# Minibinder variants against a Streptomycetaceae sigma-70 factor

The target is a sigma-70 family RNA polymerase sigma factor from Streptomycetaceae, possibly a single domain of it.

Target sequence: MKETEEPWDTEEFASHRGRPGAVLADGTEPKPVVFDIGSGTAMHETSDWWVYDGEGRAPLATALRGSCSCGWRGTTSHPIDWQQAAAEGPDAYDTSGPHADWEKHITDVESRTVPIPEDVTDLLTQLRSRLDVLADDAPLAALRILTVLEHPLAETAEVATFAAQADGQSWDAIATGLGLTAQDARTRLYRYARRS

Starting binder sequence: SRRAKRLASFLQKEYRDGLTAPLPDLEDVIPLQAEFAASIAEEVANAPEETQEIRELREVAETGQRQVAELVAEYNRRR

Computed backbone of the complex, before any changes:
């Protein structure tokens, strides 16, 4: 059984990881709960909503909201029925409300990305289809294509990164345009700039 | 070299922006700057000979490491 709930994600905007977030009665987000897994070696933290049940030192959460790794938080509070949560367990508890709010957030993320020219989108779709087939039917051909692409992709990434910096693009603008969190945009472009 | 100049410019701009960035952004930048400078230092250490480019890269790495220390100090001053 999982110790941590799997985040909501999409293939296209994988940088944005969503989850139901606990909300206290005063509307604040609780701090992570610290615990020991019983090995005695290290302390661990969780913000999984079900730990905030008011038992022990855990504060009592009264609601869930959509939460995203980018810092977005939903504005709708979805009350927690703790009796039902205890009876069903956290994996079965209905979190579809916060999930739907998060899906609207992802639609907004998509709407703010820089569009890819249609002819390039068509090429990418076609290439992906051919690589999917080749991976099974002619794996060395697929691997050779990937090898051929390594240097042109690294060179384009480096050039585009320095050009964006030279244009004075803020990290927020870069992240928004690429559909990434600011942290992931920084990490990615730092790697592009050093080509490693 | 052109590469050394590009890397130096990237680090310098990120350093200057970091000195005035909000604390959450500064917290994110510090480990990235450290990794960037360390990667260049590793390349210099593994170089088979001391070319002019390697000397320039060493200067970039040393500057980047000093800049990380300054960003850490600024973070600690403001938190």
């Amino acid at each position: 059984m999982k110790e941590t709930e799997e985040p909501w994600d999409t293939e296209e905007f994988a940088s944005h990881r969503g989850r139901p977030g606990a909300v206290l009665a005063d509307g604040t987000e609780p701090k992570p709960v610290v615990f020991d897994i019983g090995s005695g070696t290290a302390m661990h933290e969780t913000s999984d909503w079900w730990v905030y049940d008011g038992e022990g030192r855990a504060p009592l959460a009264t609601a869930l909201r959509g939460s995203c790794s980018c810092g977005w938080r939903g504005t709708t509070s979805h009350p927690i029925d703790w009796q039902q949560a205890a009876a069903e367990g956290p994996d079965a508890y209905d979190t579809s409300g916060p999930h739907a709010d998060w899906e609207k957030h992802i639609t907004d993320v998509e709407s703010r990305t820089v569009p890819i020219p249609e002819d390039v989108t068509d090429l990418l779709t076609q290439l992906r289809s051919r690589l999917d087939v080749l991976a099974d039917d002619a794996p060395l051909a697929a691997l050779r294509i990937l090898t051929v692409l390594e240097h042109p992709l690294a060179e384009t990434a480096e050039v585009a990164t320095f050009a964006a910096q030279a244009d004075g693009q803020s990290w927020d603008a870069i992240a928004t345009g690429l559909g990434l969190t600011a942290q992931d945009a920084r990490t990615r472009l730092y790697r592009y700039a050093r080509r490693s | 070299s052109r590469r050394a100049k590009r890397l130096a410019s990237f680090l310098q701009k990120e350093y200057r922006d970091g000195l005035t960035a909000p604390l959450p952004d500064l917290e994110d930048v510090i480990p990235l700057q450290a990794e960037f400078a360390a990667s260049i230092a590793e390349e210099v250490a593994n170089a088979p000979e001391e070319t002019q480019e390697i000397r320039e890269l060493r200067e970039v790495a040393e500057t980047g490491q000093r800049q990380v220390a300054e960003l850490v100090a600024e973070y600690n001053r403001r938190r």

None of these binders has been made or assayed, and all structures and binding effects are predictions.

Step 1. Next to the starting design, which is the first parent, the S9T variant is predicted to bind the target about equally well. S9 lies in the binder's first helix and only grazes target Q165. Threonine keeps the hydroxyl and adds a methyl group, but the contact stays marginal. The mutation is not kept.

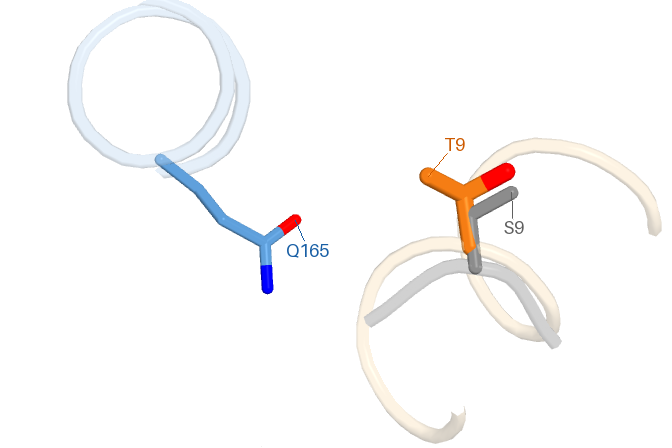
S9T beside target Q165, with the old side chain in gray, the new one in orange and the target in blue. Throughout, dashed lines are the polar contacts of just the one model drawn; only those that persist from model to model count as bonds in the text.

Step 2. The likely effect of S39D is that predicted binding gets weaker. S39, in the binder's second helix, makes slight contact with target R194. An aspartate might be expected to pair with that arginine, yet the variant has no reliable pose, and the contacts do not explain the loss. S39 stays.

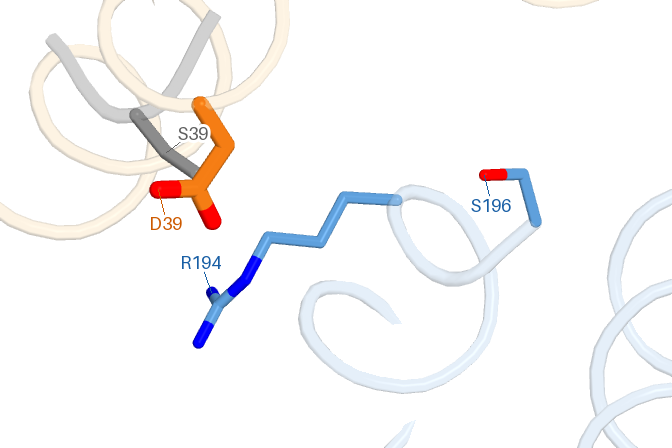
S39D with target R194 and S196.

Step 3. Variant F10V/D25Q behaves in the model as a severely compromised binder. In the parent's first helix, F10 rests against target F162, Q165, Y190 and A193, with a backbone hydrogen bond to Q165. Binder D25, in the second helix, only brushes target R186. Neither replacement can be placed with confidence. Valine is probably too small to cover the surface that the ring occupies, though the lost charge at position 25 may also matter. Both mutations are dropped.

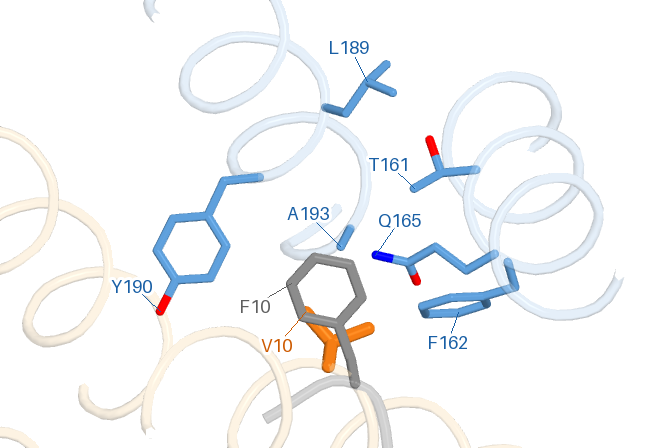
F10V among target T161, F162, Q165, L189, Y190 and A193.

Step 4. The F10Y/L32Y variant should, by prediction, bind the target far less tightly than the parent. Binder F10 and the second-helix residue L32 both lean on target Y190, and L32 also lies against target R186 and T187. The variant's pose is uncertain. A hydroxyl may be hard to bury at position 10, or a ring hard to fit at 32, and this step cannot separate the two. The parent stands.

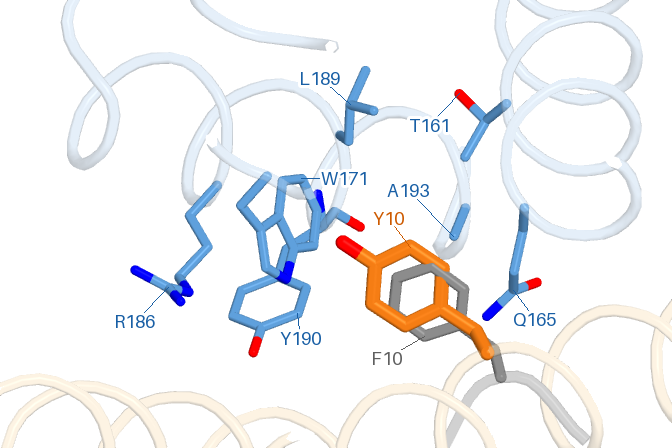
F10Y with target T161, Q165, W171, R186, L189, Y190 and A193.

Step 5. Given D25E and L32F, the model would expect diminished binding. Glutamate lengthens an acidic side chain that hardly reaches target R186, while phenylalanine puts a rigid ring where leucine fits against target R186, T187 and Y190. No dependable pose emerges. Disturbing the well-packed leucine seems the likelier cause, but neither mutation is isolated here. The pair is not kept.

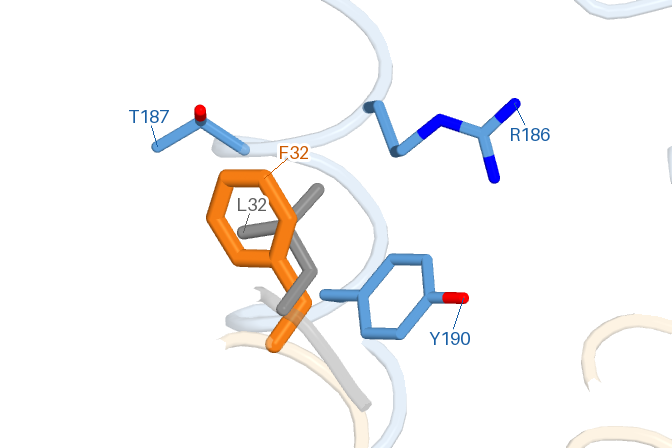
L32F with target R186, T187 and Y190.

Step 6. Next to the parent, the V29L/F36Y variant is predicted to bind the target worse. Both positions are in the binder's second helix, where V29 touches target R186 and F36 covers target Y190, A193 and R194. Each mutation enlarges a side chain already in contact, so crowding is plausible, although the new arrangement is too uncertain to confirm it. The parent is unchanged.

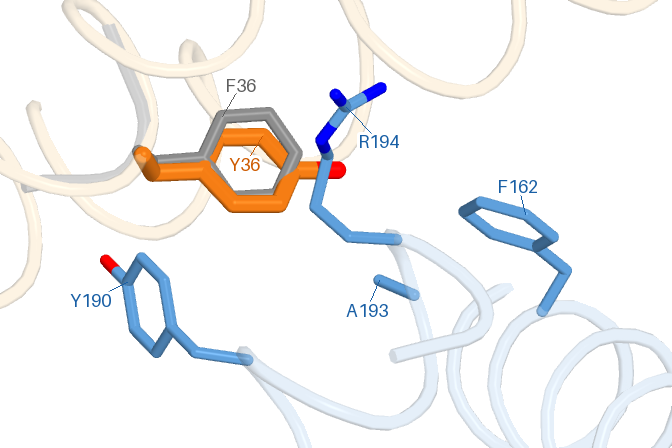
F36Y with target F162, Y190, A193 and R194.

Step 7. The expected effect of S9N is that binding gets neither stronger nor weaker. Asparagine, like serine and threonine before it, only skims target Q165. With these small polar residues all behaving alike, binder position 9 appears to contribute little to the interface. S9 is retained.

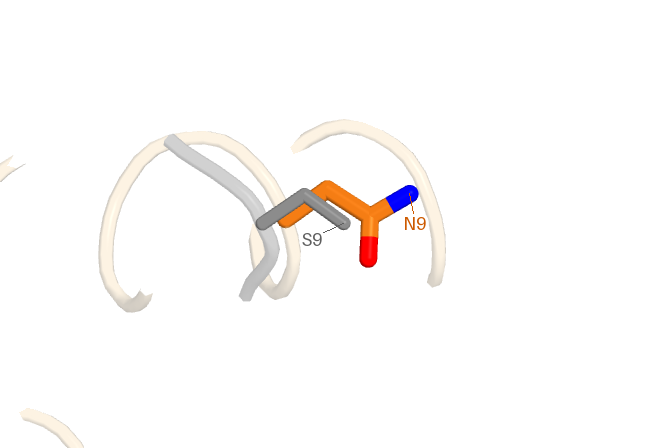
S9N, with no target residue near enough to be drawn.

Step 8. Variant R6P/D28Q behaves in the model as an improved binder. In the first helix, proline keeps the contact that arginine makes with target F162. In the second, D28 scarcely meets target Q183, whereas Q28 lies against target Q183 and R186 and hydrogen-bonds to both R186 and the backbone of Q183. Binder E35 also gains a backbone hydrogen bond with target R194. Glutamine's longer reach and its ability to donate a hydrogen bond offer a reasonable explanation, though the proline may share the credit. This variant becomes the parent.

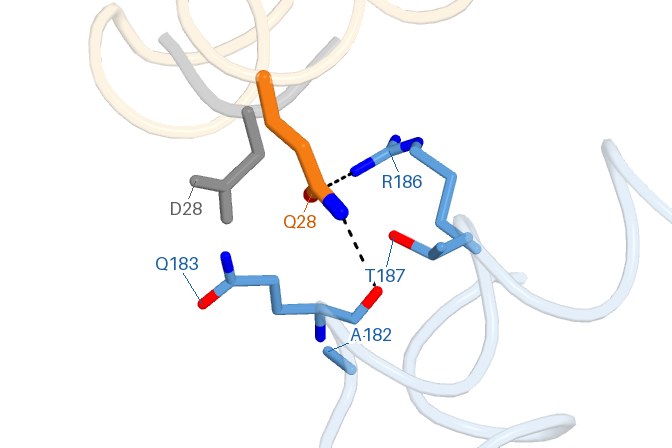
D28Q with target A182, Q183, R186 and T187.

Step 9. The L32N/Q33F variant is expected to bind the target much less tightly than the new parent. Asparagine puts a polar amide where binder L32 offers a nonpolar surface to target R186, T187 and Y190. Next door, phenylalanine replaces a glutamine that only grazes target Y190. The variant cannot be positioned reliably. Lost leucine packing is a plausible cause, with the added ring's share unknown. Neither mutation is carried forward.

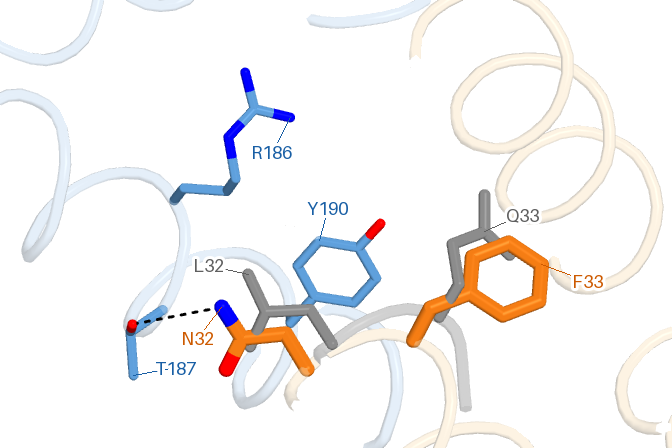
L32N and Q33F with target R186, T187 and Y190.

Step 10. Given F10W and K13A, the model would expect sharply diminished binding. In the parent's first helix, F10 nestles among target T161, F162, Q165, Y190 and A193, and K13 lies against target Q165. The variant has no trustworthy pose. Tryptophan may be too large for the site, while alanine probably gives up the lysine's contact. Both mutations are discarded.

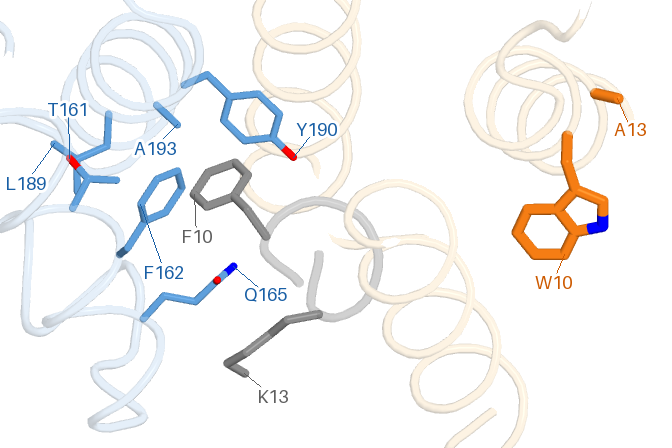
F10W and K13A, laid onto the parent's pose, with target T161, F162, Q165, L189, Y190 and A193.

Step 11. Next to the parent, the E14I/F36D variant is predicted to bind the target far worse. Binder E14, in the first helix, packs against and hydrogen-bonds to target W171 and Y190, and forms a salt bridge with target R186. Isoleucine's side chain can make none of those polar bonds. Aspartate, meanwhile, puts a charge where binder F36 rests on target A193 and R194. The new contacts are uncertain, and either change could be costly. The parent stays.

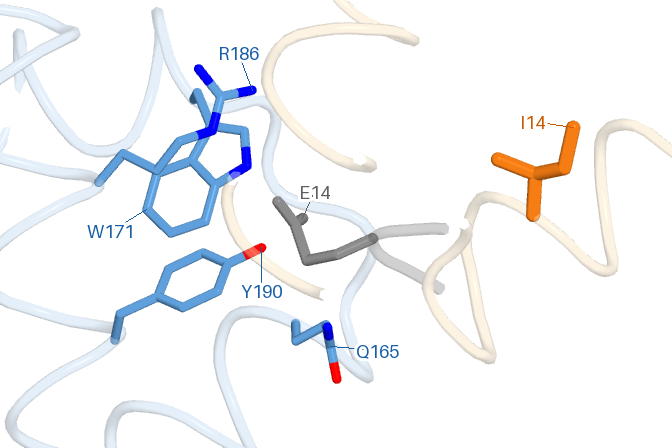
E14I, laid onto the parent's pose, with target Q165, W171, R186 and Y190.

Step 12. The likely effect of E14Y with L32E is that computed binding gets much weaker. Tyrosine can hydrogen-bond, but it is bulkier than binder E14 and lacks the charge that pairs with target R186. Glutamate at binder position 32 brings a charge near that arginine, at the expense of leucine's nonpolar surface. With no reliable pose, the loss cannot be assigned to either mutation, and both are dropped.

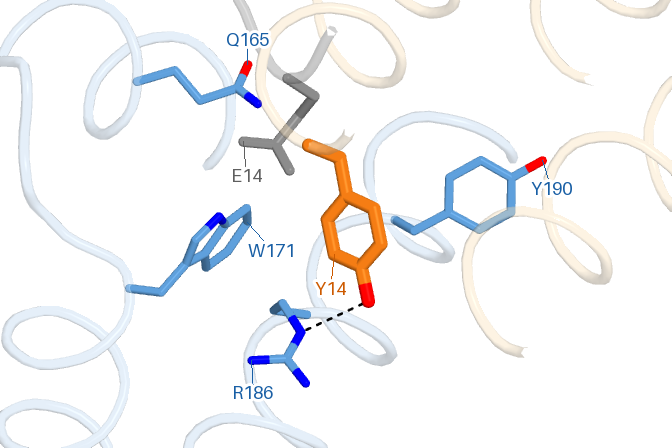
E14Y with target Q165, W171, R186 and Y190.

Step 13. Variant E14I/V29E behaves in the model as a compromised binder. It again removes the carboxylate that links the binder to target W171, Y190 and R186, and it swaps the valine touching R186 for an acid. The pose is unresolved, but the new acid does not appear to stand in for the old. The loss is smaller than in step 11, which suggests that alongside E14I, F36D does more harm than V29E. The variant is set aside.

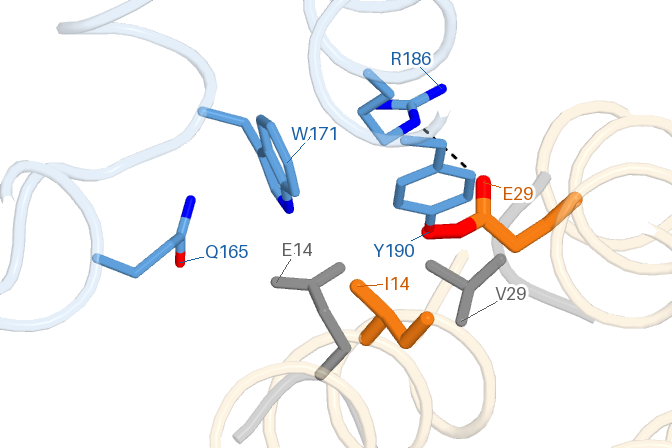
E14I and V29E with target Q165, W171, R186 and Y190.

Step 14. The L32K variant should, by prediction, bind the target far less tightly than the parent. This single mutation shows that binder position 32 matters in its own right. Lysine cannot be confidently placed, but it would bring a positive charge beside target R186 and remove the branched side chain that fits against target T187 and Y190. Since variants with aromatic, amide and acidic residues here also lose ground, a need for leucine's shape and nonpolar character is a better inference than charge repulsion alone. L32 stays.

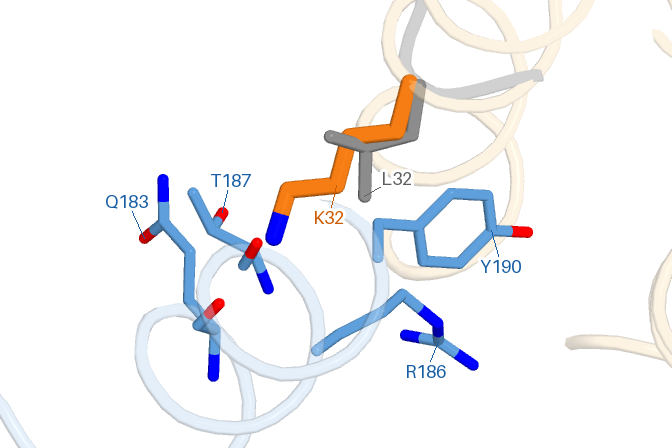
L32K, laid onto the parent's pose, with target Q183, R186, T187 and Y190.

Step 15. Given P6N and D25E, the model would expect improved binding. Asparagine keeps the contact with target F162 and restores a backbone NH, which may suit the first helix. Where binder D25 hardly reaches target R186, the longer E25 lies against it and forms a salt bridge, although binder Q28 loses its hydrogen bond to that arginine. Neither mutation is isolated, but the result adds to the suspicion that L32F is the liability in step 5. Both pass into the new parent.

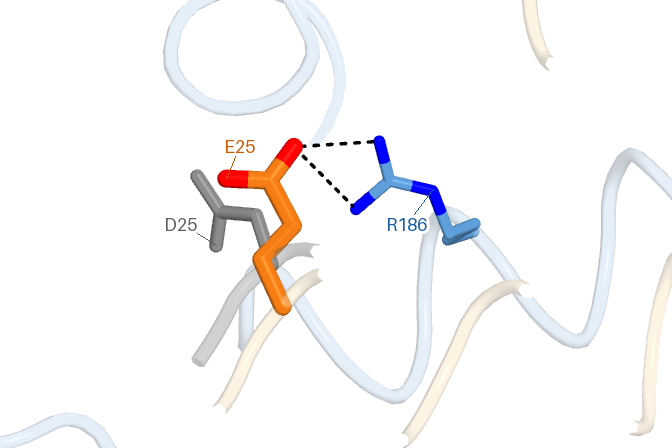
D25E with target R186.

Step 16. Next to this parent, the N6L variant is predicted to bind the target far worse. Binder N6 rests on target F162, and leucine would seem a natural partner for an aromatic ring, yet the variant yields no dependable pose. Arginine, proline and asparagine all hold this contact despite their different chemistry, so the contacts leave the result unexplained. N6 is kept.

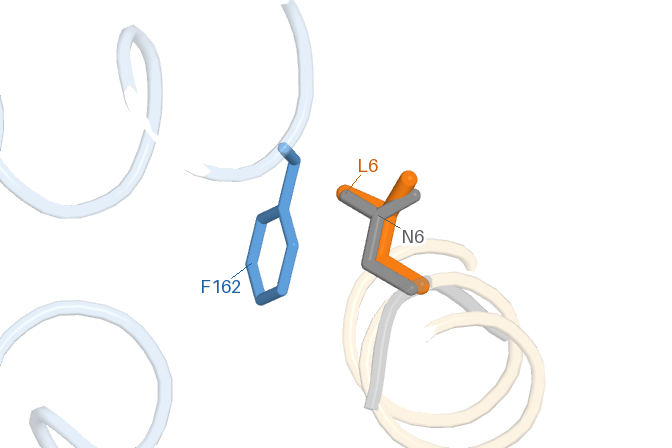
N6L, laid onto the parent's pose, with target F162.

Step 17. The predicted effect of F36L is that binding gets much stronger. Leucine meets the same target residues as phenylalanine, namely Y190, A193 and R194. Elsewhere, binder L7 comes to rest on target F162 and binder Q28 gains a hydrogen bond to target T187, while binder F10 loses touch with target A193. The gain belongs to this one mutation, perhaps because a smaller side chain that is still nonpolar lets both helices settle more favorably. F36L is carried forward.

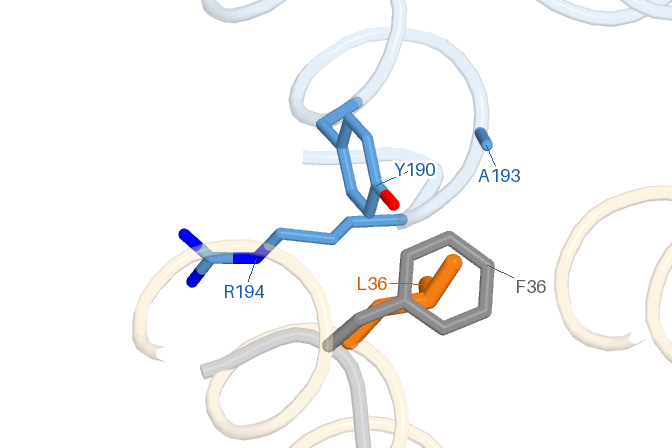
F36L with target Y190, A193 and R194.

The best design overall is the step 17 variant, which differs from the start by R6N, D25E, D28Q and F36L. It is predicted to bind far better than the starting design, and its interface is modelled with confidence.

Final binder sequence: SRRAKNLASFLQKEYRDGLTAPLPELEQVIPLQAELAASIAEEVANAPEETQEIRELREVAETGQRQVAELVAEYNRRR

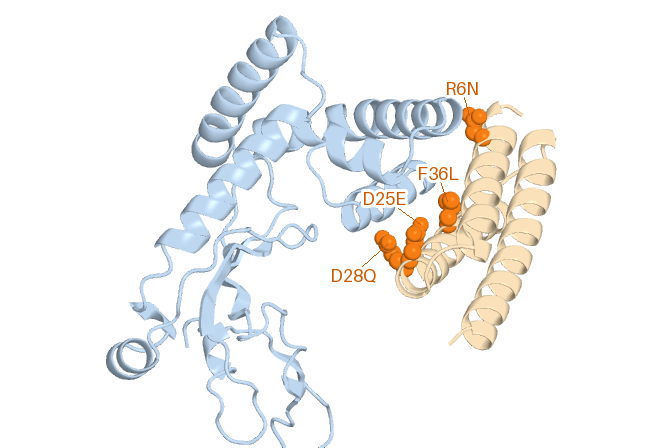
The whole final complex, with the target in pale blue, the binder in pale orange and the side chains that differ from the start as orange spheres.

The predictions favor a closely fitted nonpolar core around target Y190. On the binder, that means phenylalanine at 10, which also reaches target T161, F162, Q165 and W171, leucine at 32 against target R186 and T187, and leucine at 36 against target A193 and R194. Single mutations support both leucines, whereas the case for F10 rests on its contacts and on paired mutations. Binder L7 extends this core over target F162 and A193.

Around the core, the predictions favor polar side chains long enough to reach their partners. Binder E14 bonds to target W171, Y190 and R186, binder E25 also pairs with R186, and binder Q28 hydrogen-bonds to target T187 and the backbone of Q183. The evidence for each of these comes from paired mutations. Binder E35, never varied, forms a salt bridge with target R194, and binder position 9 accepts serine, threonine or asparagine about equally.

The single changes that the predictions disfavor in the binder are lysine at 32, leucine at 6 and aspartate at 39. With less certainty, they also argue against replacing F10, removing the acid at 14, placing aromatic or polar residues at 32, and putting tyrosine or aspartate at 36. Across the core, they favor a nonpolar side chain that fits over one that is simply larger.